Mutations in a minibinder against a Pseudoalteromonas sigma 54 modulation protein

The starting design was a 77-residue minibinder, modelled with its third and fourth helices against the sigma 54 modulation protein / S30EA ribosomal protein of Pseudoalteromonas. All structures and mutation effects were computed, and none was measured by experiment.

Target sequence: MKLNLRMTGKALGSVAKAKISKMISTQLAKYVTNIRKVKVHIDDVPSKLHGTLTQCSIEVLLPGLPSISVKAKGKNLAQAISRAVSNSETVLTQKLY

Starting design: SSPLSPRIRAVARENRELVEAMSRLERILFLVLYDDAMERARREGRESEEAVEERMLRYLLDLLRRAREELRRRRAA

Predicted complex (target, then binder):
């Protein structure tokens, strides 16, 4: 499994990026052993009611199956990632079982 | 890695039930982001350690508020 983490507009050290990448990979691998690639994109998005929110998009590439793609928003990075990973787990469970 | 400040530790201790109600991912991410922010403050100096503590404390309080809302939903069900 390869994971690509892209962050726009956020400063984060390489050690923290590696830890976050490993955490996401470990969580998704519990549900699917043949994931080819995971693309994670994190950016800030405007919100009229809440100012700037963090959005986390996750795309999971599966050999022989359609890719899954989810998005989640949060007030901070942890919330956005946690929600996006949870959404990915739900979709993977629905598609594979 | 950077040890949590005494103030942040105290808040976590006073709110142990809420901390345990947080998702495991949110707990791990808080620690990773805290370590990163403190190391960057020491190395780069753009933000003081005191400012990092205040920002990370506000972030923890927001996570605890959400954990409280989640516990309230569970009790109402």
């Amino acid at each position: 499994m390869k994971l690509n983490l892209r962050m726009t507009g956020k400063a984060l050290g390489s050690v923290a990026k590696a830890k976050i990448s490993k955490m996401i990979s470990t969580q998704l691998a519990k549900y699917v052993t043949n994931i080819r690639k995971v693309k994670v994109h994190i950016d800030d998005v405007p919100s009229k009611l809440h100012g700037t929110l963090t959005q986390c998009s996750i795309e999971v590439l599966l050999p022989g199956l359609p890719s899954i793609s989810v998005k989640a928003k949060g007030k901070n990075l942890a919330q956005a990632i946690s929600r996006a990973v949870s959404n990915s787990e739900t979709v993977l469970t629905q598609k594979l079982y | 890695s950077s040890p949590l400040s005494p103030r942040i530790r105290a808040v976590a201790r006073e709110n142990r039930e809420l901390v345990e109600a947080m998702s495991r991912l949110e707990r791990i991410l808080f620690l990773v982001l805290y370590d990163d922010a403190m190391e960057r403050a020491r190395r780069e100096g753009r933000e003081s350690e005191e400012a990092v503590e205040e920002r990370m404390l506000r972030y923890l309080l927001d996570l605890l508020r959400r954990a409280r809302e989640e516990l309230r939903r569970r009790r109402a069900a």

Along binder helix 3, Leu25, Ile28, Leu29, Val32 and Leu33 covered a largely nonpolar helical surface that included target Ile20, Met23, Ala78 and Ile81. On one side, binder Ser23 hydrogen-bonded to target Ser82, and on the other, binder Asp36 and Arg40 reached the target's Ala11 to Gly13 loop. Binder helix 4 lay near target Lys75, Asn76, Gln79 and Arg83. Each variant was compared with the parent sequence, meaning the best design up to that point.

1. L29S replaced a helix 3 leucine that rested against target Ile20, Met23, Ala78 and Ile81. Its predicted effect on binding was detrimental. The variant could not be placed reliably on the target, perhaps because a hydroxyl is poorly suited to such nonpolar surroundings. Leu29 was kept.

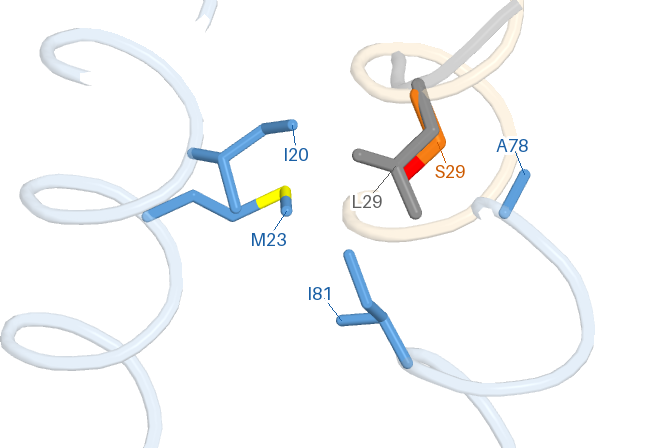
L29S, with the old side chain in gray, the new one in orange, and target Ile20, Met23, Ala78 and Ile81 in blue. Here and below, any dashes link polar atoms that lie close in one sampled model; only those that persist from model to model count as bonds in the text.

2. R40H+L63S changed a helix 3 arginine, which touched target Ala11 and hydrogen-bonded to its backbone, and a helix 4 leucine that grazed target Asn76. After these mutations, the binder was predicted to bind far more tightly, and the variant became the parent sequence. His40 made no consistent contact and Ser63 still only grazed Asn76, but binder Glu26 and Asp62 now met target Ala78 and Lys75, respectively. The helices may have settled more favorably, though neither mutation could be credited alone.

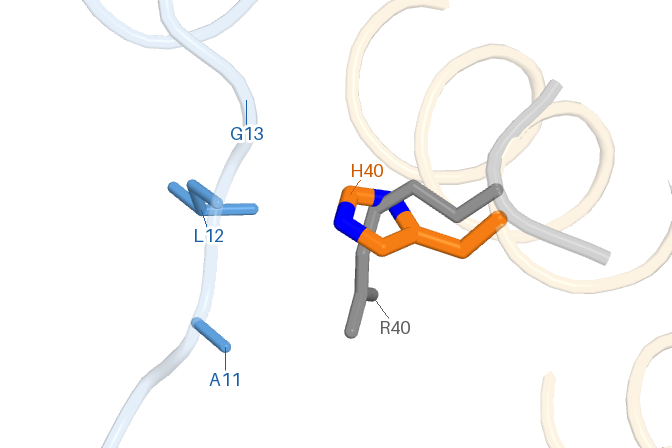
R40H beside target Ala11, Leu12 and Gly13.

3. L33M+D36L altered two helix 3 residues. Leu33 had contacted target Leu12, Leu77 and Ala78, while Asp36 had touched target Leu12 and Ala16 and hydrogen-bonded to the Gly13 backbone. There was reason to expect much weaker binding, and the pair was discarded. No dependable model of the complex emerged. A leucine side chain cannot form aspartate's hydrogen bond, but the methionine may also have contributed.

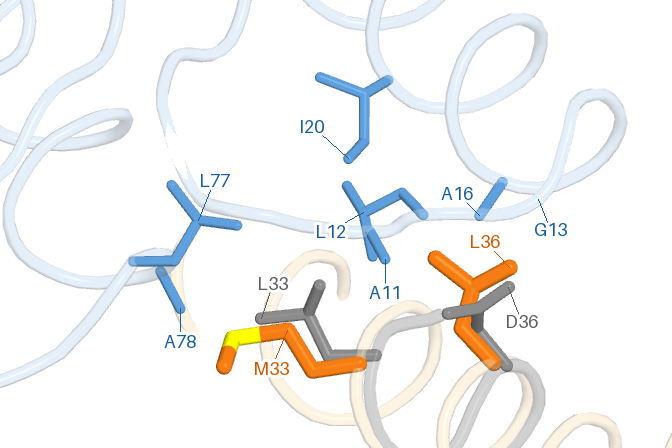
L33M+D36L overlaid on the parent's pose, with target Ala11, Leu12, Gly13, Ala16, Ile20, Leu77 and Ala78.

4. D35E lengthened a helix 3 aspartate that scarcely reached target Lys19. The computed effect on binding was detrimental, so Asp35 stayed. Glu35 formed a salt bridge with Lys19, so the contacts did not explain the decline. In general, an exposed ion pair may not repay the cost of shedding water and ordering flexible side chains.

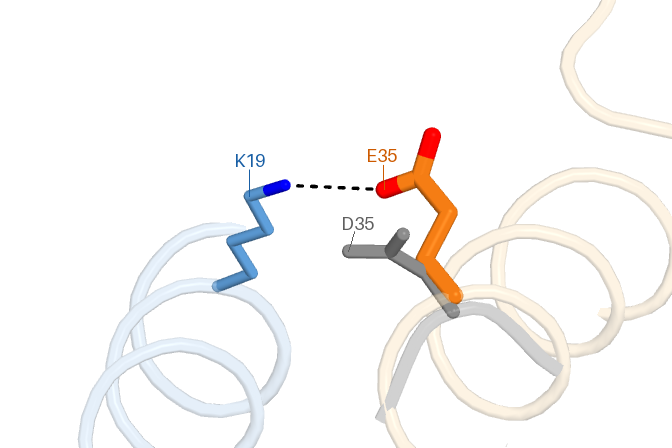
D35E beside target Lys19.

5. E26Y+V32A changed a helix 3 glutamate lying against target Ala78 and Gln79, and a valine against target Ala16 and Lys19. Afterward, the binder was expected to bind far more loosely, and neither mutation was retained. Its position on the target was uncertain. Trading a charge for a bulky ring, trimming a nonpolar contact, or both could have been responsible.

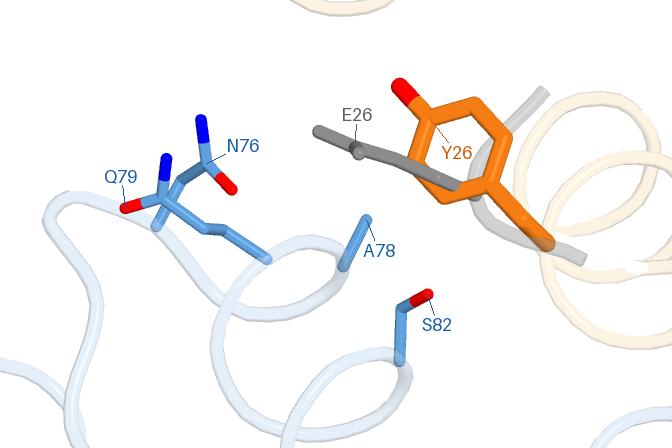
E26Y with target Asn76, Ala78, Gln79 and Ser82.

6. R66S removed a helix 4 arginine that touched target Gln79 and sat near the positively charged target Arg83. There was reason to expect stronger binding, and the mutation entered the parent sequence. Ser66 hydrogen-bonded to Gln79, binder Glu26 reached target Ser82, and the backbone of binder Tyr59 gained a hydrogen bond to target Asn76. Relief of charge repulsion plausibly helped, along with the new bonds.

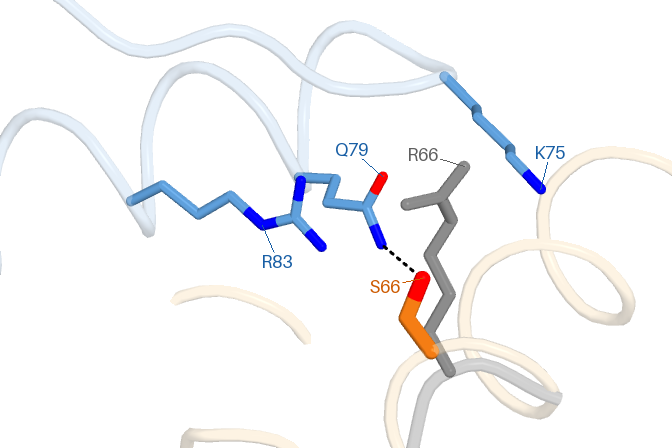
R66S with target Lys75, Gln79 and Arg83.

7. E44T replaced a helix 3 glutamate that had no persistent contact with the target. Its predicted effect on binding was neutral, and Glu44 remained. Thr44 made no lasting contact either, which suggested that the position lay outside the interface.

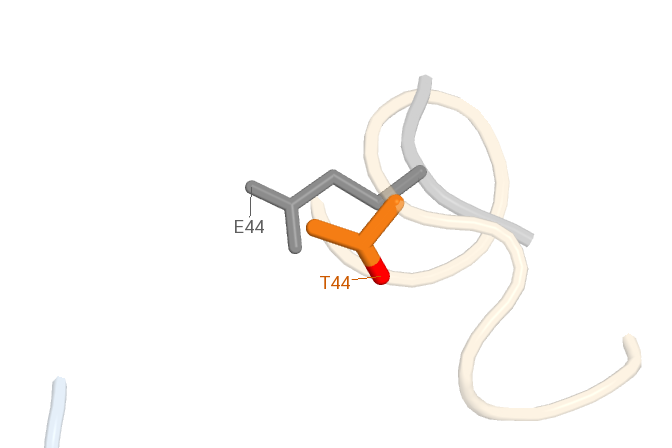
E44T, with no target residue near enough to be drawn.

8. L29A shortened the leucine that faced target Ile20, Met23, Ala78 and Ile81. The binder was predicted to bind about as before, and the parent sequence was unchanged. Ala29 retained Met23 and Ala78, while binder Val32 picked up Ile20. A nonpolar, helix-favoring residue, aided by its neighbor, may have offset the lost bulk.

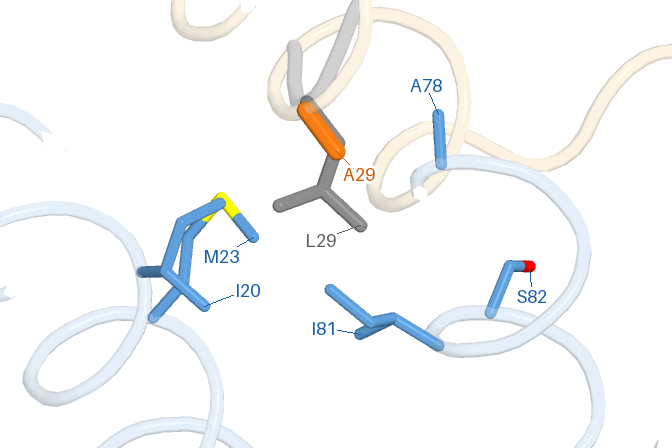
L29A with target Ile20, Met23, Ala78, Ile81 and Ser82.

9. V32S put a polar residue where valine had met target Ala16 and Lys19. There was reason to expect much weaker binding, so Val32 was kept. Ser32 only brushed target Lys19 and Met23, and binder Glu26 lost target Ser82. Valine's methyl groups probably suited the alanine and the hydrocarbon stem of the lysine better than a hydroxyl did.

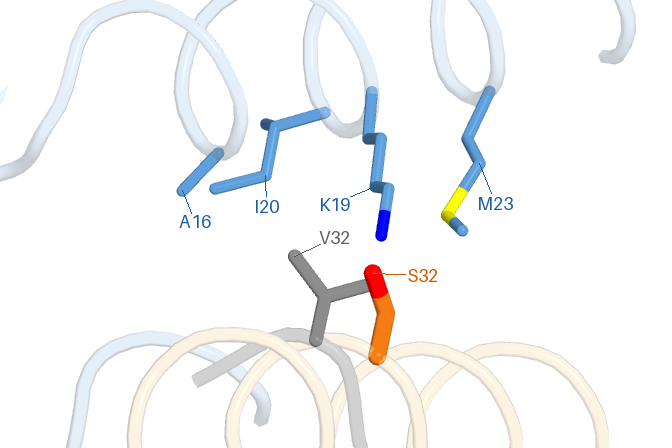
V32S with target Ala16, Lys19, Ile20 and Met23.

10. S63Q enlarged a helix 4 serine that by now hydrogen-bonded to target Asn76. The modelled effect on binding was strongly detrimental, and Ser63 stayed. Gln63 lacked that bond and only skimmed target Ala78. Binder Glu26 lost target Ala78 and Gln79, although binder Val32 gained target Ile20. The longer side chain may have crowded this part of the interface.

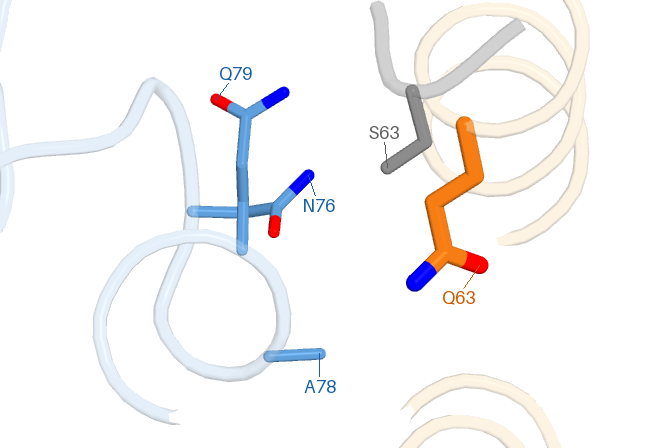
S63Q with target Asn76, Ala78 and Gln79.

11. I28L exchanged a helix 3 isoleucine, which leaned on target Met23, for its isomer. The binder was expected to bind much as before, and the mutation was not adopted. Leu28 touched Met23 only lightly, while binder Val32 reached target Ile20. The exact branching at position 28 seemed to matter little.

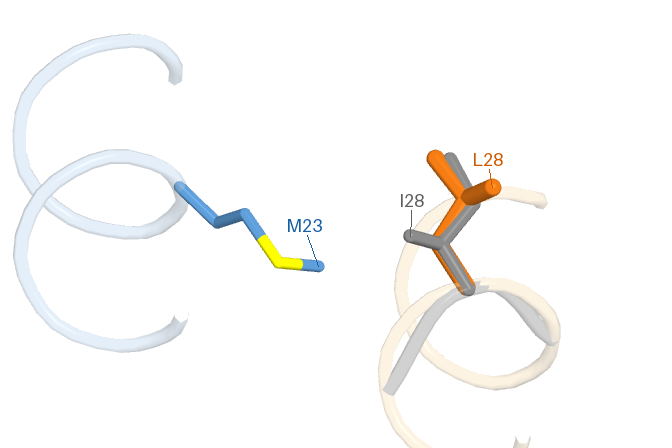
I28L beside target Met23.

12. E26R+I28M replaced the glutamate contacting target Ala78, Gln79 and Ser82 and the isoleucine contacting target Met23. There was reason to expect far weaker binding, and both mutations were dropped. Met28 still met Met23, but Arg26 only grazed the glutamate's partners. Binder Leu25 lost target Gln27, binder Asp62 lost target Lys75, and binder Tyr59 lost its backbone bond to target Asn76. Charge reversal was a plausible cause, though this pair did not isolate it.

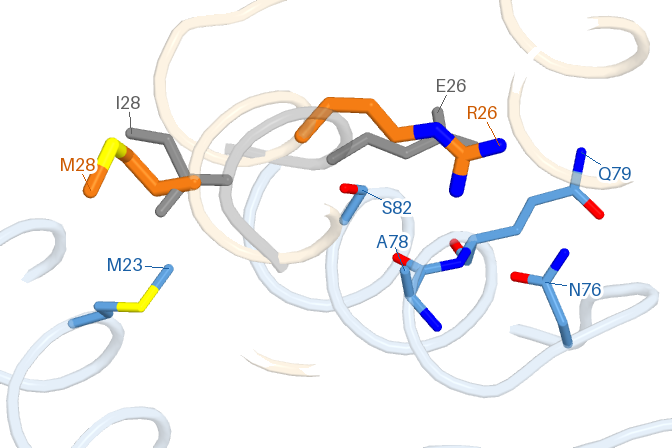
E26R+I28M with target Met23, Asn76, Ala78, Gln79 and Ser82.

13. L29V placed a shorter, beta-branched residue where leucine had touched target Ile20, Met23, Ala78 and Ile81. The predicted effect on binding was detrimental, leaving Leu29 in place. Val29 kept only Ala78 and Ile81, and binder Leu25, Glu26 and Leu33 also lost some contact. Because the smaller alanine had been tolerated, valine's shape or lower helix propensity was a likelier cause than its size.

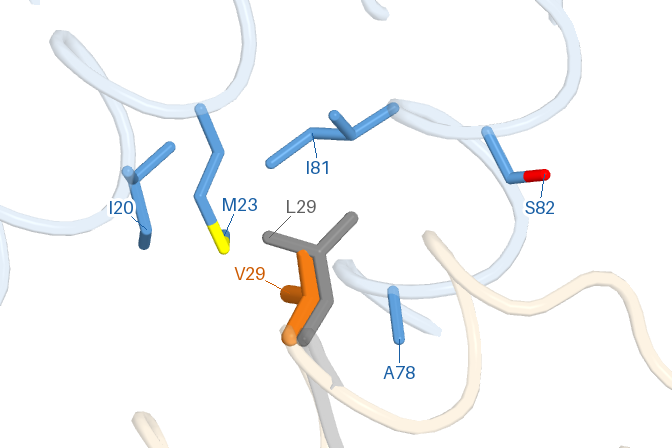
L29V with target Ile20, Met23, Ala78, Ile81 and Ser82.

14. E26R+S63D changed the glutamate against target Ala78, Gln79 and Ser82 and the serine bonded to target Asn76. After these mutations, the binder was predicted to bind much more loosely, and the parent sequence stood. Asp63 preserved the bond, but Arg26 retained only Ser82, and binder Ser23 and Tyr59 lost their hydrogen bonds to the target. Either new charge could have unsettled this region.

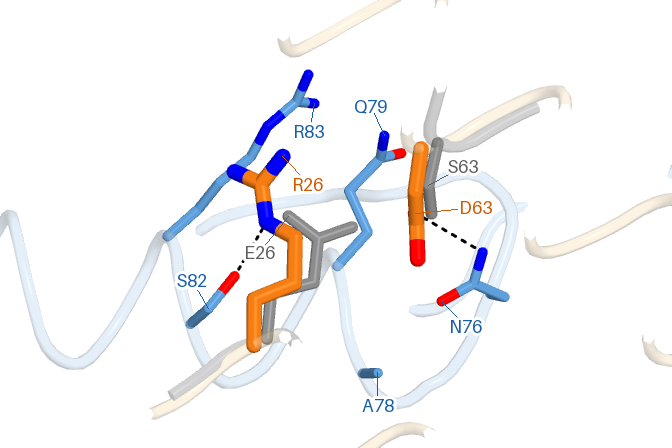
E26R+S63D with target Asn76, Ala78, Gln79, Ser82 and Arg83.

15. E26R alone reversed the charge facing target Ala78, Gln79 and Ser82. There was reason to expect much weaker binding, so it was set aside. Arg26 kept just Ser82, and the binder again lost its contacts with target Gln27 and Lys75 and its backbone bond to target Asn76. This mutation was thus sufficient for a large decline, possibly because it added positive charge to a region bearing target Lys75 and Arg83.

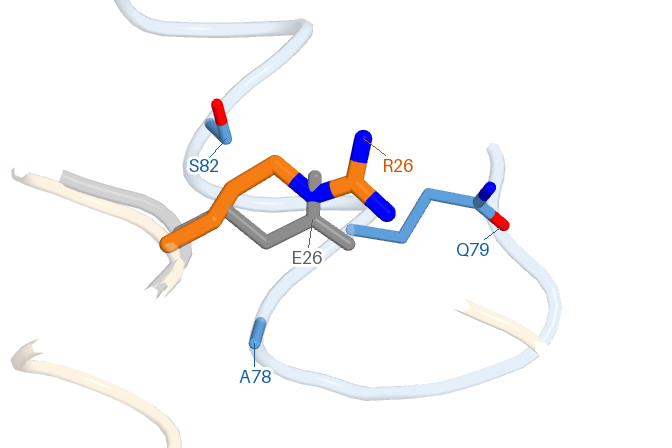
E26R with target Ala78, Gln79 and Ser82.

16. E26Q swapped the same glutamate, against target Ala78, Gln79 and Ser82, for an uncharged residue of similar shape. The computed effect on binding was strongly detrimental, and Glu26 was retained. Gln26 touched the same residues, so the contacts offered no explanation. The negative charge itself probably mattered, perhaps through longer-range attraction, as Glu26 showed no salt bridge to the target.

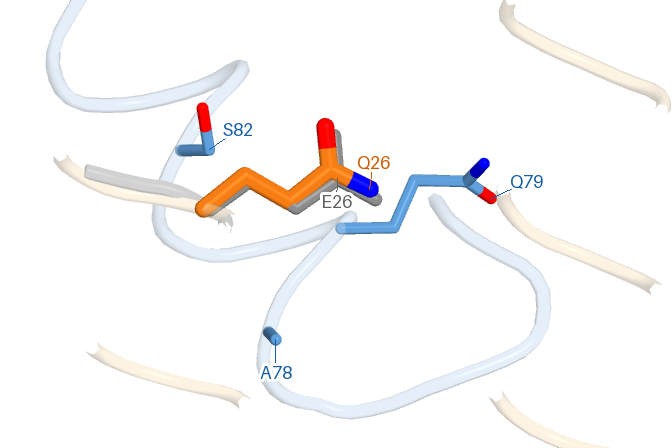
E26Q with target Ala78, Gln79 and Ser82.

17. Y59N replaced a helix 4 tyrosine that lay against target Asn76 and made a backbone hydrogen bond to it. Afterward, the binder was predicted to bind more tightly, and this variant became the parent sequence. Asn59 kept both interactions, while binder Val32 gained target Ile20 and binder Leu33 lost target Leu12. The contacts gave no clear reason, though a smaller polar residue may have fitted more easily beside the target loop.

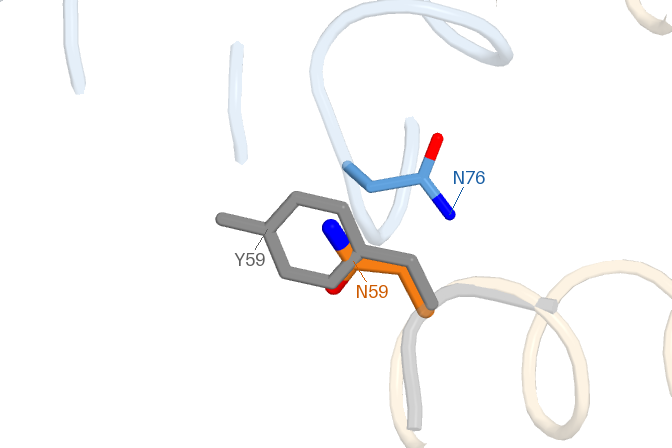
Y59N beside target Asn76.

18. L29W+S66Q enlarged both the leucine against target Ile20, Met23, Ala78 and Ile81 and the serine bonded to target Gln79. There was reason to expect far weaker binding, and neither mutation was kept. Trp29 lost Ile20 but added target Ile24, Ser82 and Val85, while binder Leu25 lost target Met23 and Val85 and binder Glu26 lost target Ser82. Gln66 only brushed target Lys75, Gln79 and Arg83. The indole may have displaced its neighbors, but the missing hydrogen bond could also have mattered.

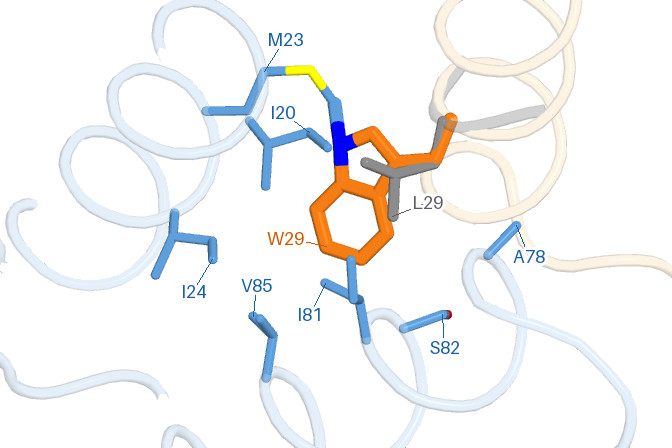
L29W with target Ile20, Met23, Ile24, Ala78, Ile81, Ser82 and Val85.

The best design carried R40H+Y59N+L63S+R66S. Its interface was modelled with confidence, and its predicted binding was far better than that of the starting design.

Final sequence: SSPLSPRIRAVARENRELVEAMSRLERILFLVLYDDAMEHARREGRESEEAVEERMLRNLLDSLRSAREELRRRRAA

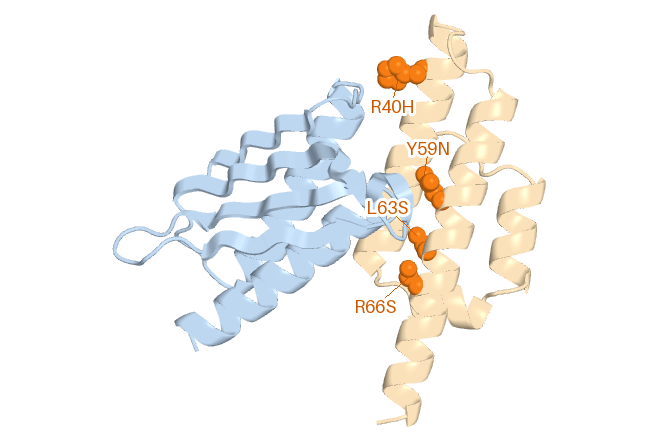
The final complex, with the target in pale blue, the binder in pale orange, and side chains that differ from the start as orange spheres.

Against this target, the predictions favored a nonpolar face on binder helix 3, formed by Leu25, Ile28, Leu29, Val32 and Leu33 and flanked by hydrogen bonds from Ser23 and Asp36. Position 28 accepted isoleucine or leucine, position 29 accepted leucine or alanine, and position 26 strongly preferred negatively charged glutamate. On helix 4 they favored small polar residues: Asn59 and Ser63 at target Asn76, and Ser66 at target Gln79, with binder Asp62 against target Lys75. They argued against serine at binder position 29 or 32, valine at 29, glutamine or arginine at 26, glutamate at 35, glutamine at 63, and arginine at 66, close to the target's own Arg83.